Client: The target is L-2-amino-thiazoline-4-carboxylic acid hydrolase from Bacillota.

Target sequence: MKYKMSYINKLAKNIDKVVGEEIRLKILKGCEDLTAKQKKEKRAEIMKMVTERMDNLLYEKDIIKIREACACKPQKFLKKAKELNREAKNIEDFLYKLQETGYAGNSIRLEKNIIHGKFGIGKCVCGMVGDTKSLISISWCHCCKAHIRWLYEKSLKRSLKVEITESIISGGKDCIYKIYLK

Starting minibinder: NSEEEEEDEKEFIAWIQEMMEILIEMIVEKLESGDPDNDEEIEELLKILEKYVKLYIMYMRELEQ

This is the structural model for those sequences.
């Protein structure tokens, strides 16, 4: 069934792939009339219910698979990020250049083979849940985790482990990630 | 596939626009408060907003190709 928001159609497709249409209909109940014209707080409330249903109905491995498959992979920015890496004197210079684009956060530093990234806005950077008035499970953030992993892995041309250590929607003061280089 | 790639590009543009909207709202709120202690924070928010404006311009030029 087609939804009115493109992100919901992407989420629906990925739920269908991993666990099937019957479960997708249960998870996305209430999303049928959701549009970009809705108030952002109401949209976030619906996404909270969706997140809770996924947590209740699915194994963690399936949640991760579905949410990571939703990760945006803009190729034109990846081209820019690879260009920044080629121009950089070293990895710290690359991180500074990337920081200055704002794309992966506004505070990025390297410490003892761990990249520490912080978005630095004090608000959630996800458009679907950013205006939430209540807590949403950090399981929603696997999409952002996969997006960050994709960007850094492709830019640095190596496999990387990424962890979301704090997020606004789950009660943190910012959205913070770590990337383990070794 | 090219349809999925095009959708990701549109999603990214929408994200940049959202970031600019968030930053503008934060700046306006601080201006409307009338608290002069906010001036330095507003300048920092303007520097961050400039990053996203530049990112938006760069990206729109690439999509016009």
């Amino acid at each position: 069934m087609k939804y009115k928001m493109s992100y919901i159609n992407k989420l629906a497709k990925n739920i269908d792939k991993v666990v099937g249409e019957e479960i997708r209909l249960k998870i996305l109940k209430g999303c049928e009339d959701l549009t970009a014209k809705q108030k952002k707080e109401k949209r976030a409330e619906i996404m909270k219910m969706v997140t809770e249903r996924m947590d209740n109905l699915l194994y963690e491995k399936d949640i991760i698979k579905i949410r990571e498959a939703c990760a945006c992979k803009p190729q034109k920015f990846l081209k820019k990020a690879k260009e920044l890496n080629r121009e950089a004197k070293n990895i710290e210079d690359f991180l500074y250049k990337l920081q200055e684009t704002g794309y992966a956060g506004n505070s990025i530093r390297l410490e003892k083979n761990i990249i520490h990234g912080k978005f630095g806005i004090g608000k959630c950077v996800c458009g679907m849940v950013g205006d939430t008035k209540s807590l949403i499970s950090i399981s929603w953030c696997h999409c952002c985790k996969a997006h960050i992993r994709w960007l850094y892995e492709k830019s640095l041309k190596r496999s990387l482990k990424v962890e979301i250590t704090e997020s606004i929607i789950s009660g943190g003061k910012d959205c913070i990630y770590k990337i383990y280089l070794k | 596939n090219s349809e999925e790639e095009e959708e990701d590009e549109k999603e990214f543009i929408a994200w940049i626009q959202e970031m600019m909207e968030i930053l503008i709202e934060m700046i306006v709120e601080k201006l409307e408060s009338g608290d002069p202690d906010n001036d330095e924070e507003i300048e920092e928010l303007l520097k961050i907003l400039e990053k996203y404006v530049k990112l938006y311009i760069m990206y729109m030029r690439e999509l016009e190709q």

Consultant: All the structures and effects here come from computation, with nothing measured by experiment.

Client: What does I13L/K51R do to the starting binder?

Consultant: It is predicted to bind better and becomes the running best, with both substitutions carried forward. On binder helix 2, R51 keeps the lysine's salt bridge to target E100 and hydrogen bond to target N106, while a hydrogen bond to the backbone of target Q99 gives way to packing. Arginine's broad, charged tip may suit these partners. Position 13, on helix 1, has no lasting target contact either way, but neither substitution can be credited alone.

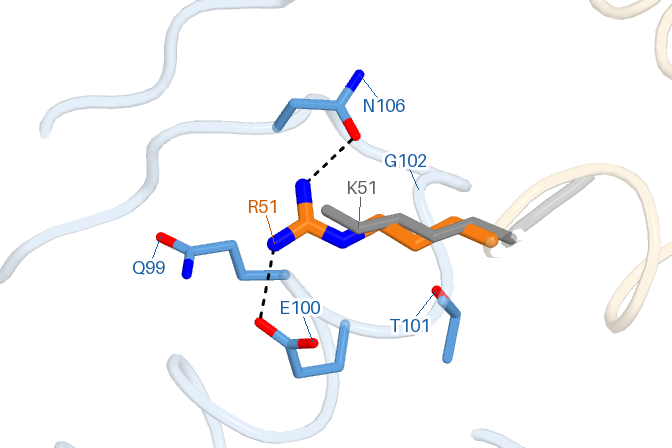
K51R is shown near target Q99, E100 and N106, with the old side chain gray, the new one orange and target residues blue. Dashes in these pictures mark polar contacts in a single prediction; the text follows the consensus of the predictions, so the two can differ.

Client: What about E9K/E11R/L55I?

Consultant: This design is predicted to bind far worse, and no reliable pose emerges. In the running best, E9 hydrogen-bonds to the backbone of target Q75 and K76, E11 forms a salt bridge with target K10, and L55 rests against target F77 and Y103. Placing two positive charges near target lysines plausibly causes repulsion, though there are no new contacts to check.

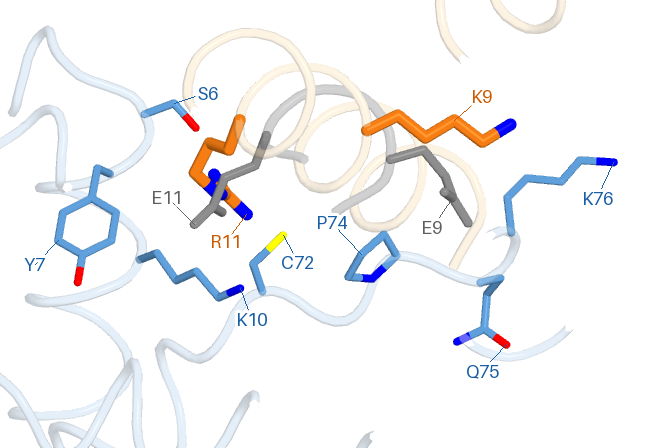
E11R and E9K are shown with target residues including K10, C72, Q75 and K76.

Client: How does R51E/M58L fare?

Consultant: It is computed to be strongly unfavorable. Binder E51 loses all the arginine's contacts, probably because an acid is unwelcome beside target E100. Further along helix 2, L58 touches target K76 where methionine touched K80. The whole pose shifts, and binder D8 loses its packing against target C72.

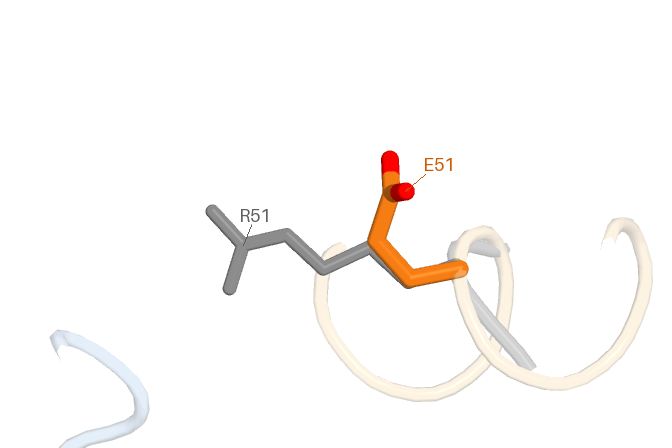
R51E is shown with the old binder laid onto the new pose and no target residue near enough to draw.

Client: And E9Y/E18N/M19N, all on helix 1?

Consultant: Together they are expected to hurt badly. Y9 still lies against target K76 but lacks the glutamate's backbone hydrogen bonds. N18 exchanges a salt bridge with target K40 for a hydrogen bond to the backbone of target V125. N19 keeps touching V125 but loses target I121, and a polar amide may be a poor partner for those hydrophobic residues. The blame cannot be divided among the three.

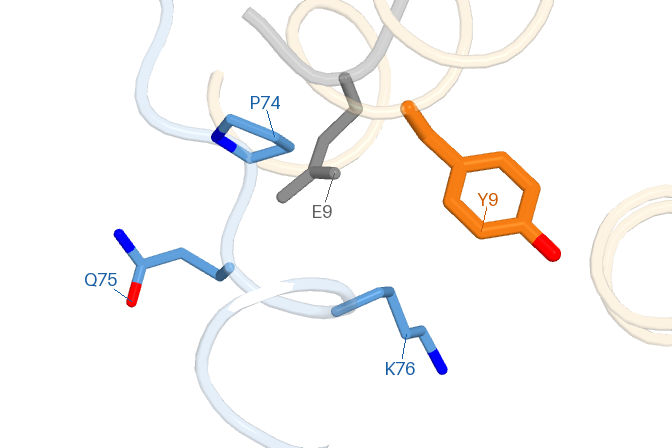
E9Y is shown beside target P74, Q75 and K76.

Client: What happens with E9R/E62Y?

Consultant: Binding is predicted to be much worse, and the binder cannot be placed with confidence. Both original glutamates touch target K76, one from each helix. Removing two negative charges and adding a positive one beside that lysine may be the trouble.

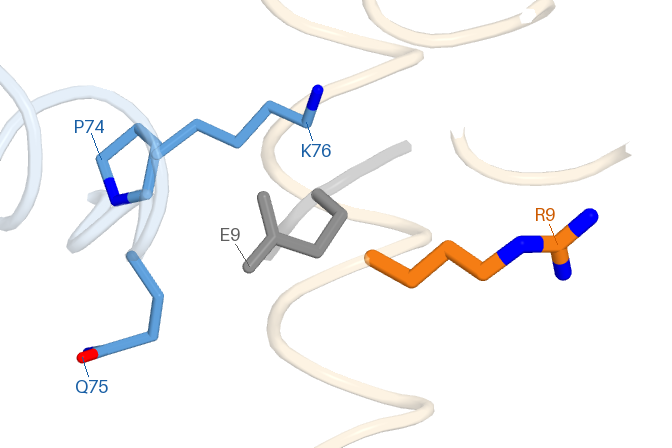
E9R is shown with target P74, Q75 and K76.

Client: What is the prediction for E7N/F12Y/W15F?

Consultant: It is computed to be unfavorable. On binder helix 1, Y12 gains contact with target C72 and a hydrogen bond to the backbone of target Y103, but loses target F77. The smaller F15 keeps target V125 yet no longer reaches Y103. Binder E7 only grazed target S6, and N7 has no stable contact. The lost aromatic packing may outweigh the new hydrogen bond.

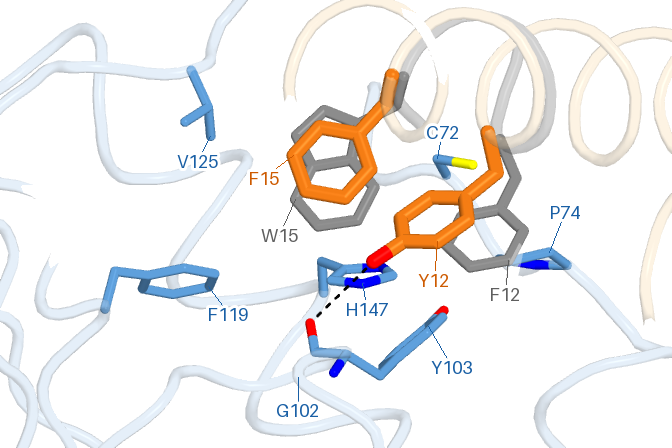
F12Y and W15F are shown among target residues including C72, P74, Y103 and V125.

Client: How about E9A/E62I/L63W?

Consultant: That design is predicted to bind far worse, with no dependable pose. All three original residues touch target K76. Alanine cannot make the side-chain hydrogen bonds of E9, isoleucine removes another negative charge, and tryptophan adds bulk. Any of these could contribute.

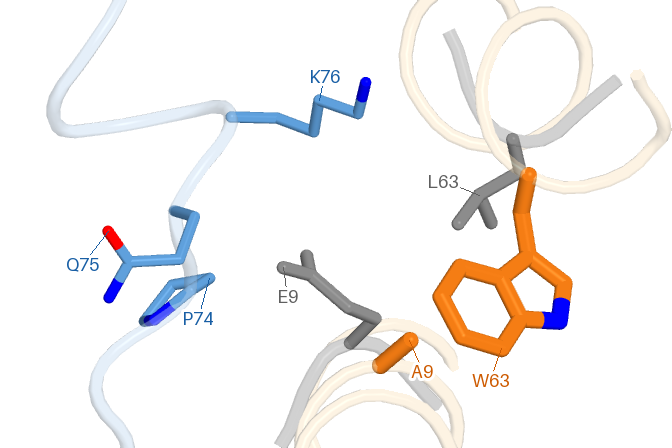
E9A and L63W are shown near target P74, Q75 and K76.

Client: What does E5Y/R51H/L55N do?

Consultant: It is expected to hurt considerably. Binder H51 hydrogen-bonds to the backbone of target E100 but loses the salt bridge and the bond to target N106, as might follow from a shorter, mostly neutral side chain. N55 gives up target F77 and hydrogen-bonds to the backbone of target T101. Binder Y52 also loses its bond to N106, while Y5 touches target Q75 as the glutamate did.

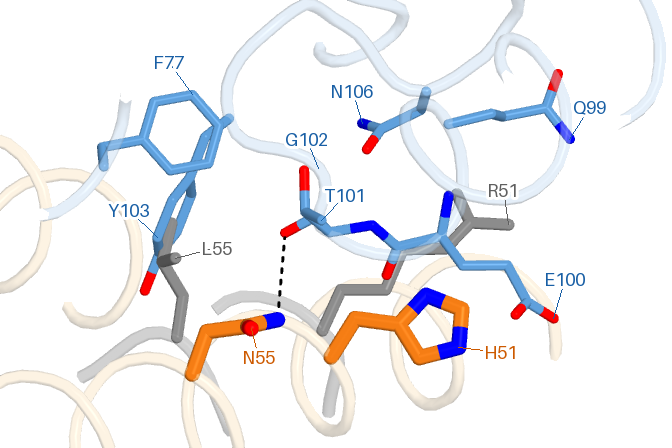
R51H and L55N are shown with target residues including F77, E100, T101 and N106.

Client: And M26F/Y52S/E62W?

Consultant: The prediction is worse binding. On helix 2, Y52 packs against target G102 and hydrogen-bonds to its backbone and to target N106. Serine, presumably too short, keeps none of this. On helix 1, F26 retains target K123 but loses I121. W62 spreads from target K76 onto F77 and K80, while binder F12 loses F77, so the wider reach brings no net benefit in this combination.

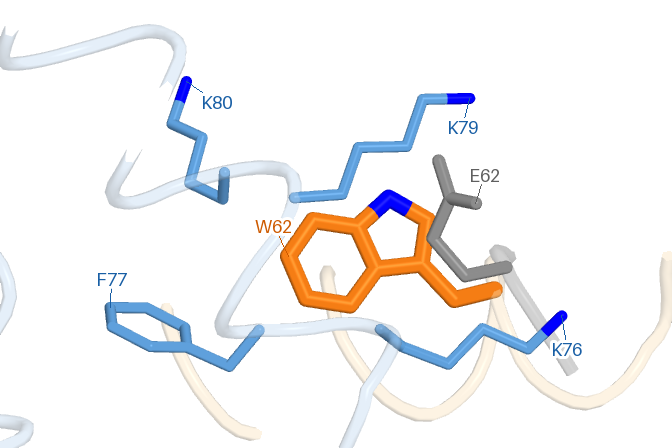
E62W is shown against target K76, F77, K79 and K80.

Client: What comes of M58F/L63N?

Consultant: Predicted binding is about the same, so neither is carried forward from this design. Binder F58 lies against both target K76 and K80, whose long carbon chains can support a ring. N63 replaces packing against K76 with a hydrogen bond, and binder Y59 loses target F77. Gains and losses may simply cancel.

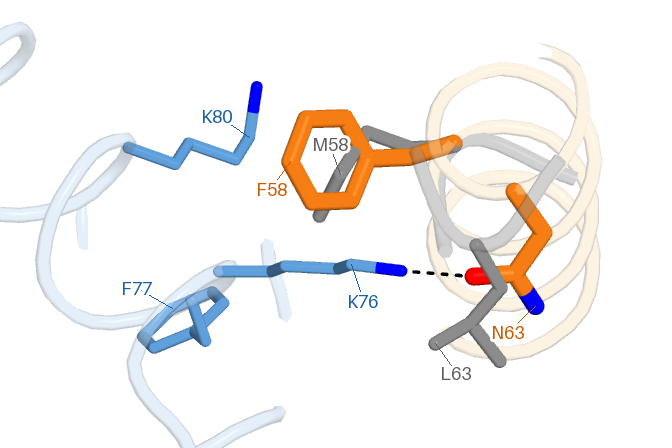
M58F and L63N are shown with target K76, F77 and K80.

Client: How does Y59M/L63M compare?

Consultant: It is expected to make little difference, and the running best stands. Binder M59 touches target K76 and F77 just as tyrosine did, and M63 keeps the leucine's contact with K76. This end of helix 2 seems to accept different side chains that preserve the packing.

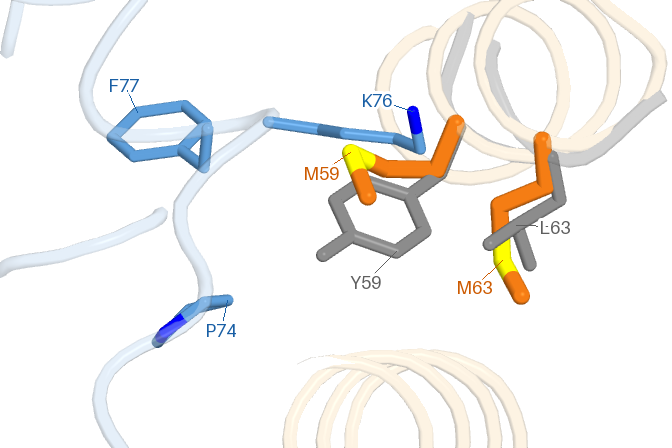
Y59M and L63M are shown beside target P74, K76 and F77.

Client: What about E9N/E18N/M58F?

Consultant: This design is predicted to bind better, and all three substitutions join the running best. The contacts do not readily explain it. Binder N9 has no persistent target contact, N18 loses the salt bridge and only brushes target K40 and the V125 to G127 loop, and F58 touches target K80 as methionine did.

Elsewhere, binder I22, I48 and Y59 gain packing against target K123, I121 and P74 respectively, while binder M19 and M26 lose I121. The binder may settle a little differently. Evidently the hydrogen bonds of E9 are dispensable here, so their loss alone is unlikely to explain the earlier results at that position.

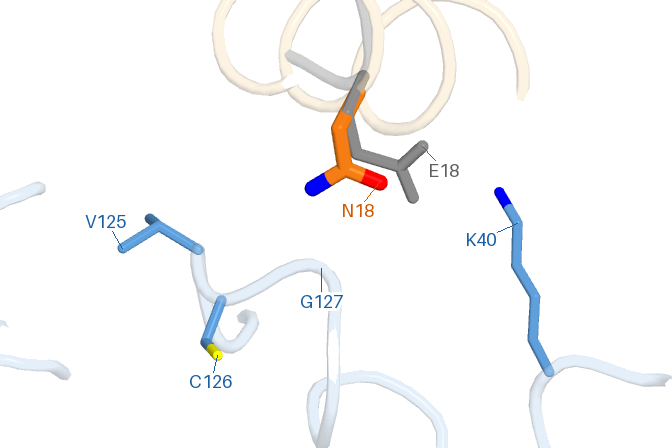
E18N is shown near target K40, V125, C126 and G127.

Client: What is the effect of E5I/R51Q?

Consultant: It is computed to be very unfavorable. Binder Q51 hydrogen-bonds to the backbone of target Q99 and E100, but has no charge for the salt bridge, and both it and binder Y52 lose their bonds to target N106. I5 hardly reaches target Q75. Glutamate, histidine and glutamine at 51 all accompany large predicted losses, which points to the positive charge, although each comes with other substitutions.

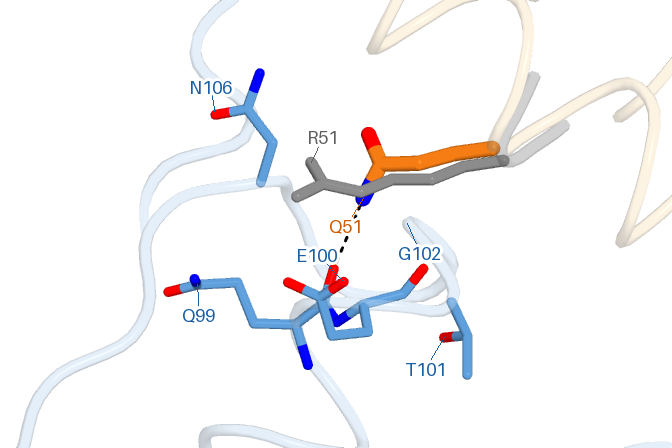
R51Q is shown with target residues including Q99, E100 and N106.

Client: And E4Q/M26L?

Consultant: Binding is predicted to be essentially unchanged, so the running best stays. Binder Q4 just skims target K13, where the glutamate had no regular contact, and L26 takes over the methionine's packing against target K123. Binder W15 and M19 regain target Y103 and I121 respectively, without a clear benefit.

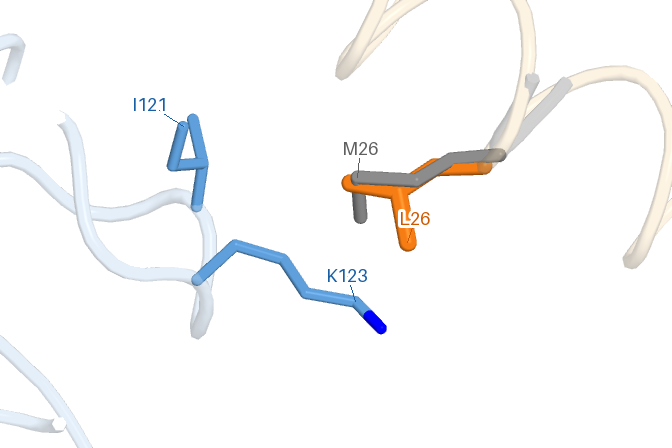
M26L is shown beside target I121 and K123.

Client: How does E5K/Y52D/Y59F do?

Consultant: It is predicted to bind much worse. Binder D52 loses the tyrosine's contacts with target G102 and N106, as serine did. K5 still touches target Q75, and F59 keeps target P74, K76 and F77. That makes position 52 the likeliest cause, though binder F12 also loses target F77 and binder I48 loses target I121.

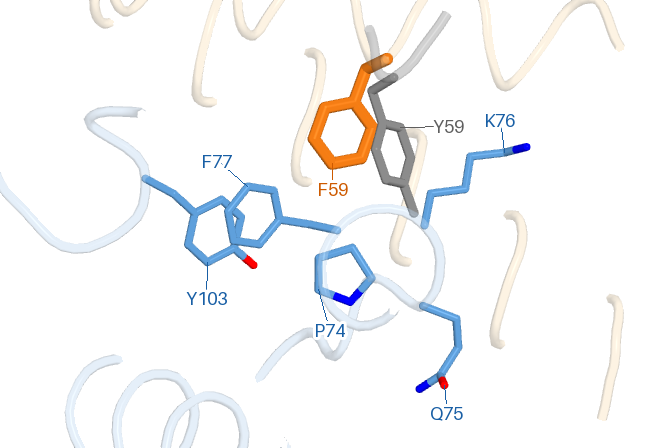
Y59F is shown with target residues including P74, K76 and F77.

Client: Which design is best overall?

Consultant: The one carrying E9N/I13L/E18N/K51R/M58F. It is predicted to bind better than the start, and its modelled interface is confident.

Final sequence: NSEEEEEDNKEFLAWIQNMMEILIEMIVEKLESGDPDNDEEIEELLKILERYVKLYIFYMRELEQ

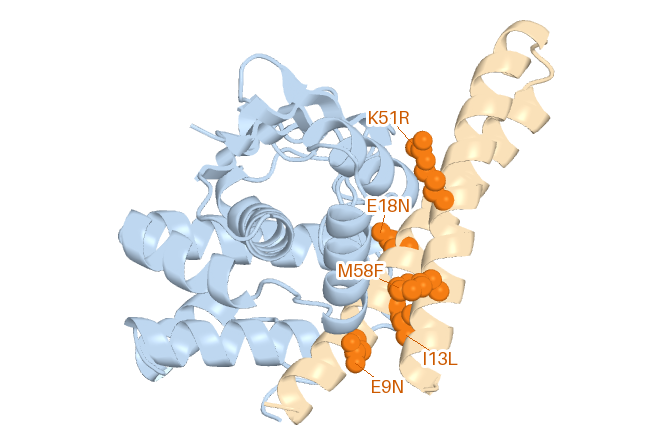
The whole final complex is shown with the target pale blue, the binder pale orange and side chains that differ from the start as orange spheres.

Client: So what does this target want from a binder?

Consultant: On binder helix 2, the predictions favor a long, positive side chain at 51, reaching target E100 and N106, and tyrosine at 52, against target G102 and N106. They also favor hydrophobic packing from L55, F58 and Y59 along target P74, K76, F77 and K80, with some freedom at 58, 59 and 63.

On helix 1, the favored design sets aromatic F12 against target P74, F77 and Y103, W15 and M19 against target V125, and I22 and M26 against target K123. Binder D8 hydrogen-bonds to the backbone of target K73, and binder E11 and E21 pair with target K10 and K40. Asparagine fits at 9 and 18 in this combination.

The predictions argue against removing the positive charge at 51, shrinking 52, putting polar residues at 19 or 55, or adding positive charge at 9 and 11. These remain inferences from grouped substitutions, and extra contacts alone do not reliably improve predicted binding.